# Designing a minibinder for a DUF4352 protein

The target is a DUF4352 domain-containing protein from *Streptomyces longwoodensis*.

Target sequence: MTAPPAAEAVKAQDGPLNLGAKVGVDDDTTPGLLASVQALSYTQPVKNIEAPTDSQGGDIWAAADVKVCNAGTADFSVSQFPWHLTYADGTNIEVTGSSGGDMPKPEFPMDRTVNPGNCARGKIAYPVPSSKRPEHLVYEPEGTEPIEWAIPKA

Starting binder: MTEEEAIEILRERFKEALREYVEKPEDYDVKVKAQKGGYAGFIVIAHDKKTGRKYYTPLFVTVEEVEDILKNPKYEKAKRRLLNQINN

The predicted pose of the binder on its target:
Amino acid sequence: MTAPPAAEAVKAQDGPLNLGAKVGVDDDTTPGLLASVQALSYTQPVKNIEAPTDSQGGDIWAAADVKVCNAGTADFSVSQFPWHLTYADGTNIEVTGSSGGDMPKPEFPMDRTVNPGNCARGKIAYPVPSSKRPEHLVYEPEGTEPIEWAIPKA
Amino acid sequence: MTEEEAIEILRERFKEALREYVEKPEDYDVKVKAQKGGYAGFIVIAHDKKTGRKYYTPLFVTVEEVEDILKNPKYEKAKRRLLNQINN
Repeated sequence: MTAPPAAEAVKAQDGPLNLGAKVGVDDDTTPGLLASVQALSYTQPVKNIEAPTDSQGGDIWAAADVKVCNAGTADFSVSQFPWHLTYADGTNIEVTGSSGGDMPKPEFPMDRTVNPGNCARGKIAYPVPSSKRPEHLVYEPEGTEPIEWAIPKA
Repeated sequence: MTEEEAIEILRERFKEALREYVEKPEDYDVKVKAQKGGYAGFIVIAHDKKTGRKYYTPLFVTVEEVEDILKNPKYEKAKRRLLNQINN
């Protein structure tokens, strides 16, 4: 009798991960820093939200639900900004930087310190075209190798 | 310079940007925080006091790079991101 395999915190693997997979992210220059990073779901469209403005782009809102846990011994900050969407045609959609209001809840923090043993989880909204769907949700903090999760087809 | 000095310089630079490009800059408080864990050097927050909304932009620079920040293209990108949110 074997337990079903749990999603494990691992470093980057070949090809995009399935939603739910955990990845360990460390920083060689920061002793004790280890994040467990997880993309959980993707929704398009988000309902009950005013359409994006012209300056924000896109026709509708989409949301990713993500979770970051501190599995190390050092504090670190989390943000929406390392998370972005990529499309098959090469386009890249980033967060707008706005929070609050009618953004989907619970909202992933724009800036929060996460102590060892604690997690942050929430939704990140993106202004996207209504006519197509992104290929990957990407986690790419500055100076690290990108981690990609496949977004399921509609 | 120190991290605290860099924060104050950046805060003044973004306040100047709001004064130049935003209709009612007095409606906003500007905060700058240095980040732990390296996902950005700093995060800049404009807090609209009348609506309670907050607008964020990351700035991927080191403390040393703040000295010539007005010439740094990363500053211009961060500034544009912040102003685009405010000015819709």

Every structure and binding effect here is computed, not measured.

## 1. K36E

In the starting design, our baseline, binder loop residue K36 forms a salt bridge with target D75. Does K36E make the binder stickier?

Prediction: No, less sticky. E36 keeps the backbone hydrogen bonds to target S77 but loses the bridge, and an acid probably sits poorly beside D75. K36 stays.

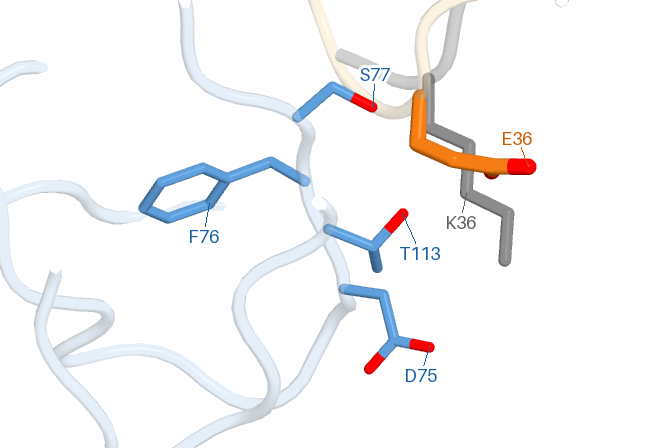
K36E near target D75, F76 and S77, with the old side chain gray, the new one orange and target residues blue. Throughout, dashed lines are the polar contacts of just the one model drawn; the description keeps to bonds found in a majority of the models.

## 2. Q35M+K54L+F60P+R81F

Binder Q35 hydrogen-bonds to target D111, K54 pairs backbones with target S99, F60 rests on target E142, and R81 bridges to target E94. Up, down or flat: binding after Q35M+K54L+F60P+R81F?

Prediction: Flat. M35, L54 and the binder's F81 find new packing, while the D111 hydrogen bond, the E94 bridge and most contact with E142 go. Gains may offset losses. The baseline stands.

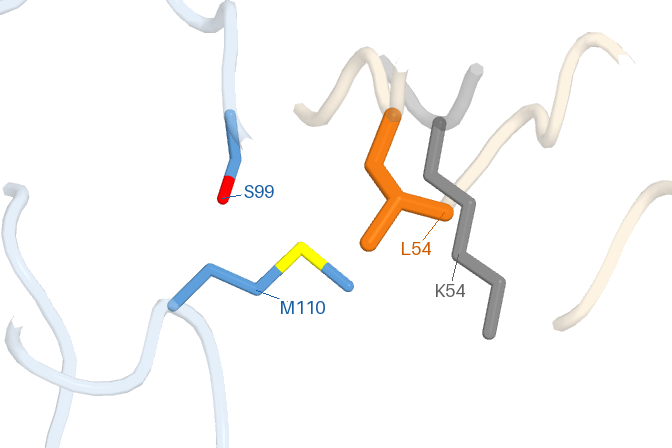
K54L beside target S99 and M110.

## 3. R81F

R81 reaches target E94 from the binder's third helix. Is R81F alone positive, negative or null for affinity?

Prediction: Positive, most likely. The new ring lies against target F81, T96 and G97, and covering that patch seems worth more than the salt bridge. This becomes the baseline.

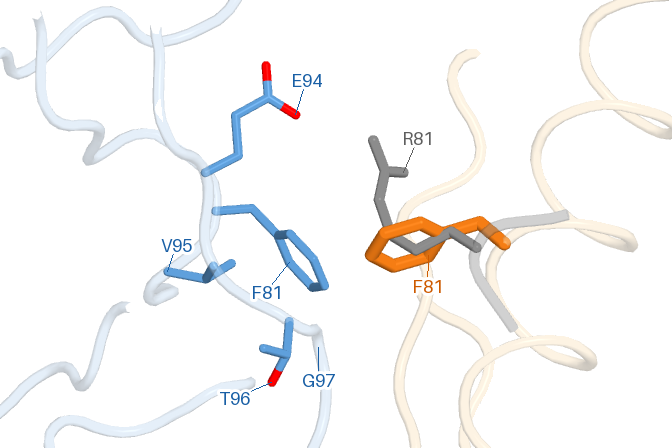
R81F with target F81, E94, T96 and G97.

## 4. Y55W+Y56L

On the binder's third strand, Y55 touches target S98, while Y56 nestles against target F81, G97 and M110. Does Y55W+Y56L compromise binding?

Prediction: Yes, badly. W55 only grazes the target, L56 stops packing against G97, and binder K54 loses its backbone bond to target S99. The strand pairing appears to loosen, though either replacement could be responsible. Neither is kept.

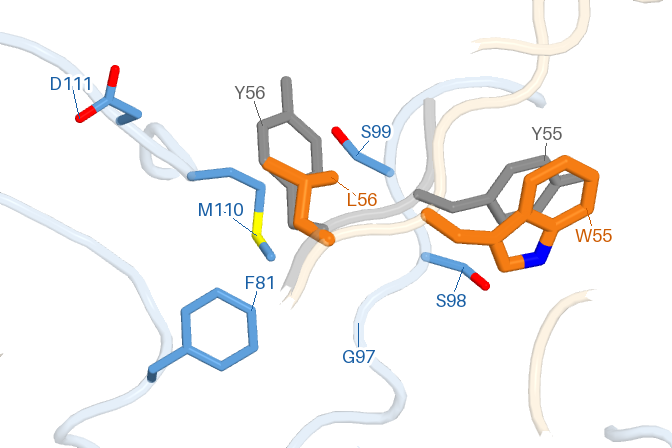
Y55W+Y56L near target F81, G97, S98 and M110.

## 5. K33Y+N88S

Binder K33, on the first strand, forms a salt bridge with target D111. The terminal N88 touches target T53 and hydrogen-bonds to S55. Does K33Y+N88S make the binder stickier?

Prediction: No, less sticky. Both new residues hardly meet their partners, plausibly because tyrosine lacks the charge and serine the reach. The baseline holds.

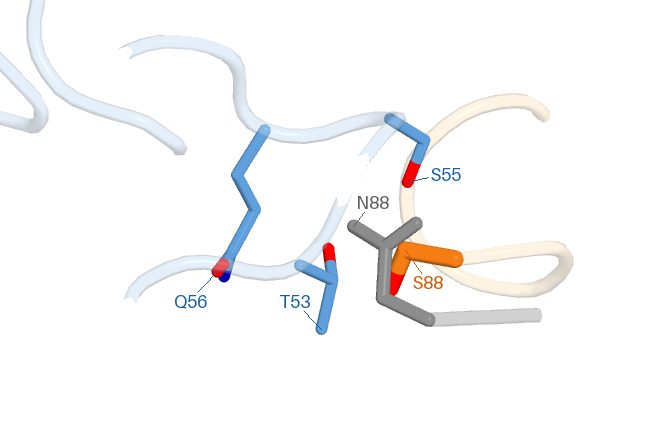
N88S near target T53 and S55.

## 6. Q35S+Y55N+F60R+F81L

Binder Q35 contacts target S77 and D111, Y55 meets target S98, F60 meets target E142, and the binder's F81 covers target F81, T96 and G97. Up, down or flat after Q35S+Y55N+F60R+F81L?

Prediction: Sharply down. N55 hydrogen-bonds to S98 and R60 bridges to E142, but S35 and L81 make no lasting contact. Those losses probably outweigh the new bonds, and the set is dropped.

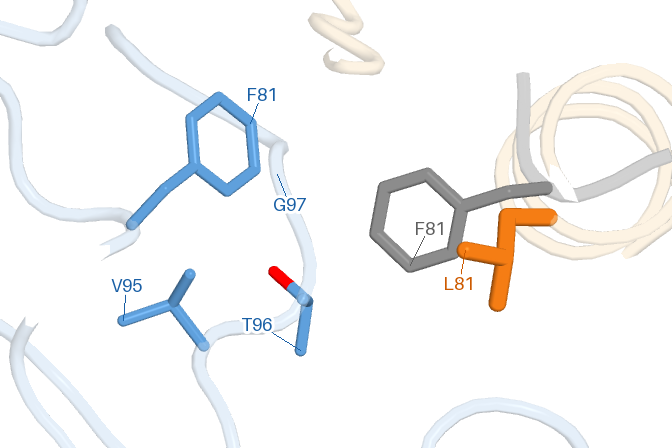
Binder F81L opposite target F81, T96 and G97.

## 7. Q35N

From its loop, binder Q35 leans on target S77 and hydrogen-bonds to D111. How does Q35N rate for affinity?

Prediction: Negative, most likely. One carbon shorter, asparagine bonds to S77 and apparently cannot reach D111. Binder K36 also loses a hydrogen bond to S77. Glutamine stays.

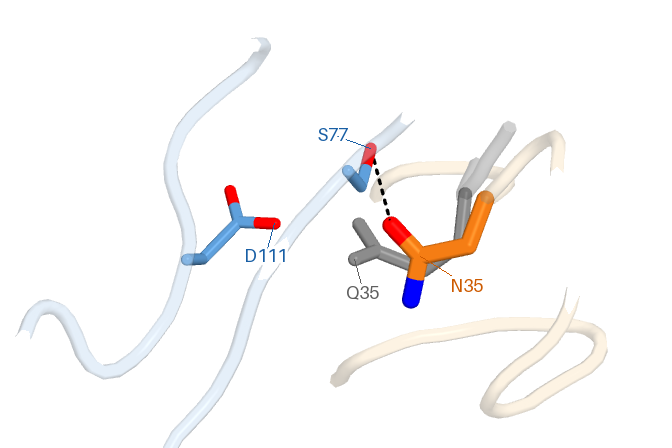
Q35N with target S77 and D111.

## 8. I43R

Binder I43, on the second strand, sits against target F81 and D111. Does I43R compromise binding?

Prediction: Yes, it does. Arginine keeps that packing and adds hydrogen bonds to target S79 and the M110 backbone, so the contacts do not readily explain the loss. Burying a bulky charged group may be costly. I43 is retained.

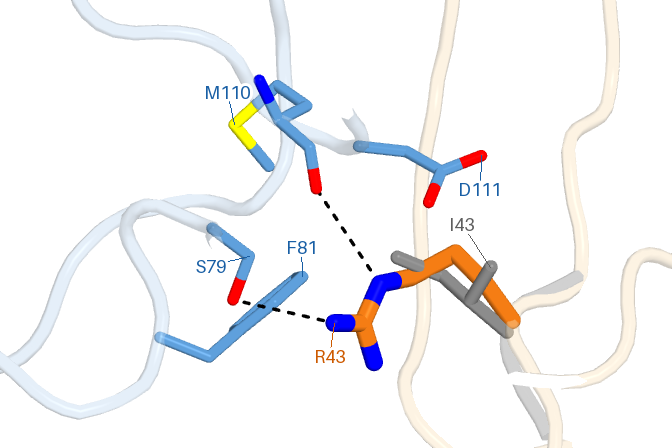
I43R among target S79, F81, M110 and D111.

## 9. K33Y+Y56M+P58N+F60K

Binder K33 pairs with target D111 and F60 touches target E142. Y56 and P58 both press on target F81. Does K33Y+Y56M+P58N+F60K make the binder stickier?

Prediction: No, far less sticky. M56 and N58 still touch target F81, but the D111 bridge vanishes and K60 scarcely reaches E142. Trading rigid rings for flexible chains may also hurt, though no single cause is isolated. The baseline stands.

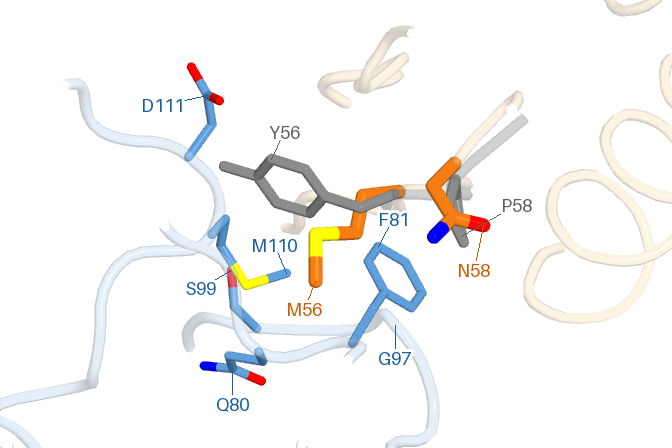
Y56M+P58N near target Q80, F81, G97 and M110.

## 10. G37N+Y55H

Binder loop residue G37 only brushes target L33 and F76, and Y55 rests on target S98. Up, down or flat after G37N+Y55H?

Prediction: Up. N37 fills in against L33 and F76 and hydrogen-bonds to the target's D75 backbone, while H55 hydrogen-bonds to S98. Either could supply the gain, and both enter the baseline.

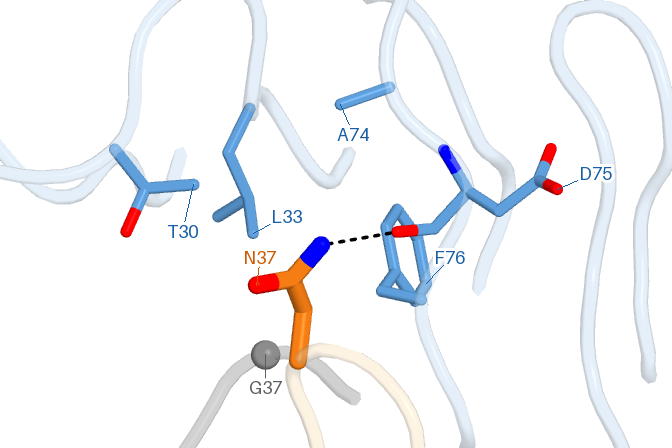
G37N beside target L33, D75 and F76.

## 11. F60V

Binder F60 lies in a loop against target E142. Is F60V positive, negative or null for affinity?

Prediction: Null, most likely. Valine all but loses the contact, which suggests that the ring gains little from an acidic neighbor. The baseline keeps F60.

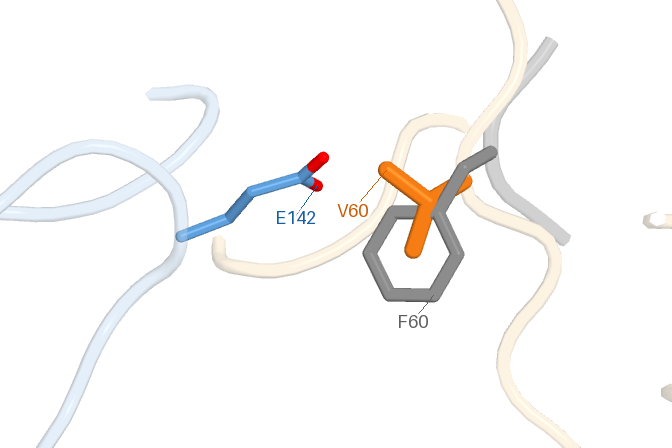
F60V near target E142.

## 12. F81V

The binder's F81 now lies on target F81 and G97. Does F81V compromise binding?

Prediction: Yes, it compromises it. Valine makes no stable contact, and binder Q85 loses its bond to the target's S98 backbone. Being hydrophobic seems insufficient without reach. Phenylalanine stays.

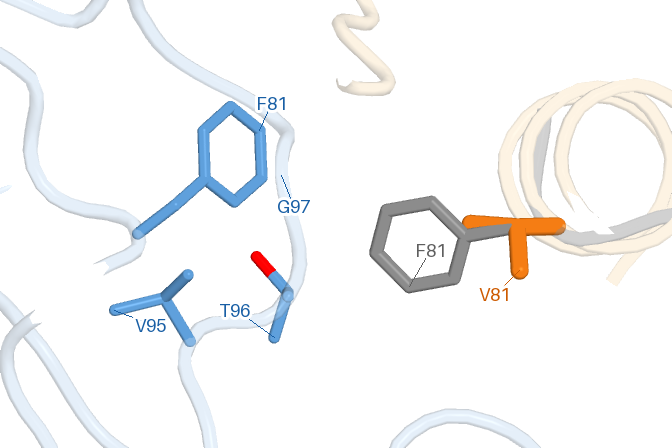
Binder F81V opposite target F81 and G97.

## 13. F81T

The same binder ring, against target F81 and G97, now becomes a small polar residue. Does F81T make the binder stickier?

Prediction: No, less sticky. Threonine also falls short of the target, and binder Q85 stops hydrogen-bonding to target S98. The ring may help seat the helix, and it is retained.

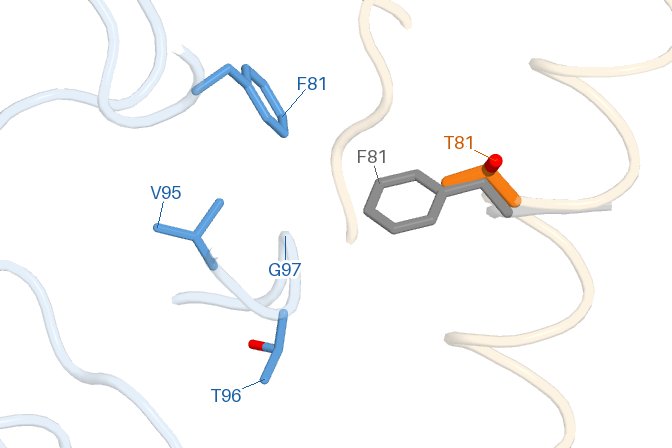
Binder F81T opposite target F81 and G97.

## 14. Q35L+Y39N+I43V+Y56L

Binder Q35 hydrogen-bonds to target D111, while Y39, I43 and Y56 surround target F81. Up, down or flat after Q35L+Y39N+I43V+Y56L?

Prediction: Far down. L35 cannot make that bond, N39 and V43 leave target F81, and L56 no longer packs against target G97. Uncovering the target's ring is a likely contributor. None is kept.

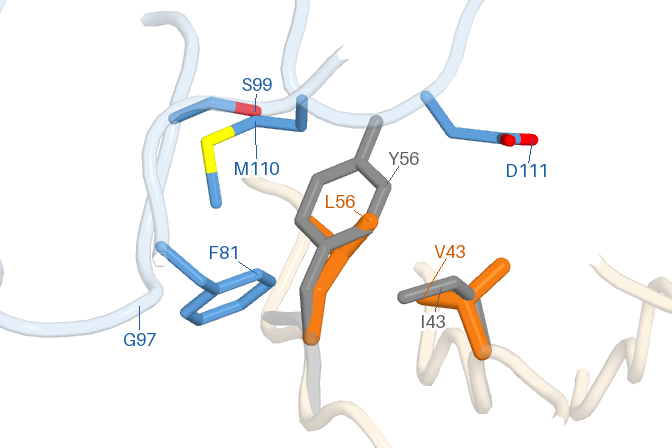
I43V+Y56L near target F81, G97, M110 and D111.

## 15. H55Y+P58Y

Binder H55 hydrogen-bonds to target S98, and P58 touches target F81. How does H55Y+P58Y rate for affinity?

Prediction: Negative, most likely. Y55 touches S98 without the hydrogen bond, and Y58 finds no partner beyond target F81. The lost bond or the lost proline could be responsible. The baseline holds.

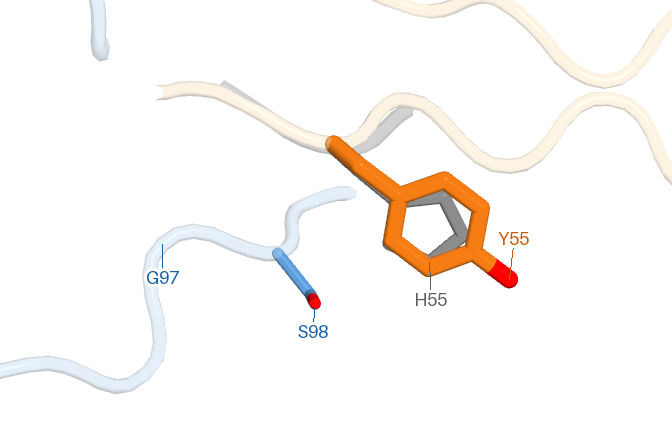
H55Y beside target G97 and S98.

## 16. K54R

Binder K54, on the third strand, pairs its backbone with that of target S99. Does K54R compromise binding?

Prediction: No, it matches the baseline. Arginine makes the same bond, as expected for a contact that uses no side chain. K54 stays.

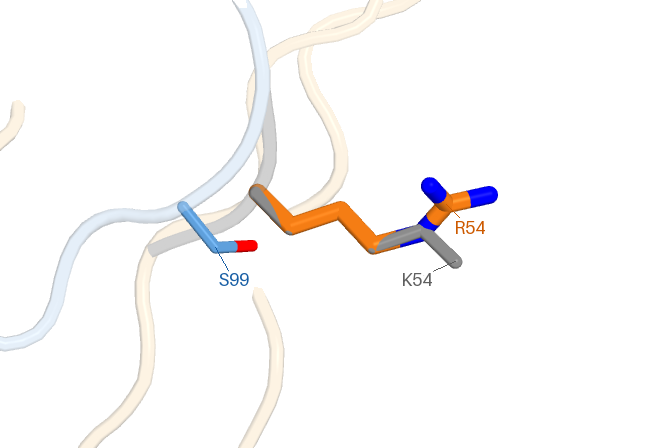
K54R beside target S99.

## 17. I43M+D48S+R53M+F60K

Binder I43 touches target F81 and D111, R53 touches target G100, and F60 touches target E142. Binder D48 has no regular partner. Does I43M+D48S+R53M+F60K make the binder stickier?

Prediction: Yes, stickier. M43 preserves the packing, M53 spreads across target S99 and G100, and K60 forms a salt bridge with E142. S48 stays clear of the target. The added packing and charge pairing plausibly help, but credit cannot be divided. This becomes the baseline.

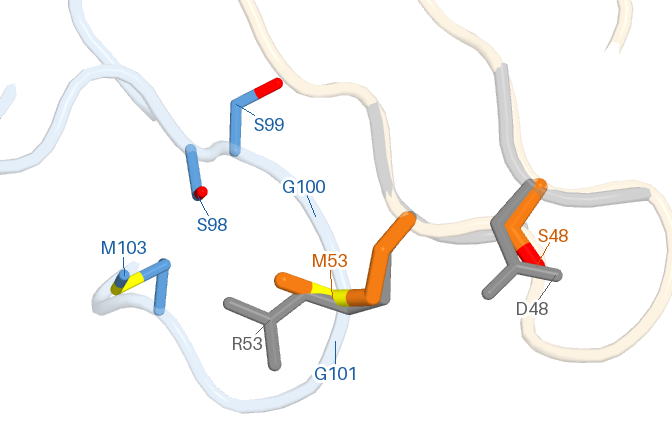
D48S+R53M, shown with target S98, S99, G100 and G101.

## 18. G38L+M43E

Binder loop residue G38 skims target M1, T2 and S77, while M43 lies on target F81 and D111. Up, down or flat after G38L+M43E?

Prediction: Flat. L38 settles against target F76 and P141. E43 hydrogen-bonds to target S79 but puts a negative charge beside D111, and binder K60 loses its bridge. The effects may cancel, and the baseline stands.

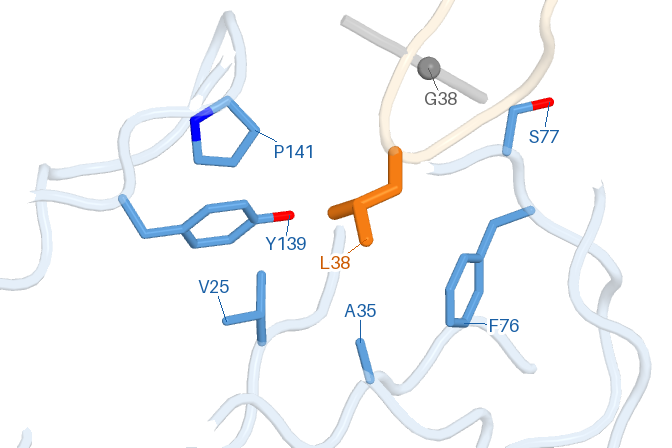
G38L near target F76, S77 and P141, with the old binder overlaid on the new pose.

## What the predictions favor

Design 17 is the best overall, carrying G37N+I43M+D48S+R53M+Y55H+F60K+R81F. It is predicted to bind far better than the starting binder, with a confidently modelled interface.

Final binder: MTEEEAIEILRERFKEALREYVEKPEDYDVKVKAQKNGYAGFMVIAHSKKTGMKHYTPLKVTVEEVEDILKNPKYEKAKRFLLNQINN

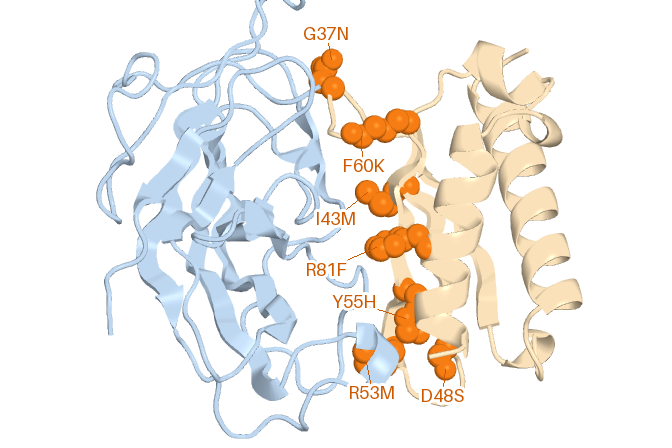
The final complex, with the target pale blue, the binder pale orange and side chains that differ from the start as orange spheres.

The predictions favor enclosing target F81 with binder Y39, M43, Y56, P58 and F81. The clearest preference is phenylalanine at binder position 81, which beats arginine, valine and threonine in single replacements. Every design replacing Y56 fares much worse, though always with other changes present.

Around this core, they favor backbone pairing from binder positions 36, 54 and 56 to target S77, S99 and G97. Lysines at binder 33, 36 and 60 face target D111, D75 and E142, with the firmest evidence for K36. Binder Q35, N37, H55, Q85 and N88 supply hydrogen bonds, and glutamine's length appears to matter at 35. Position 54 tolerates arginine, and 60 tolerates valine.

The changes to avoid are an acid at binder 36, arginine at 43, small side chains at 81, and sets of replacements that strip away the packing around target F81.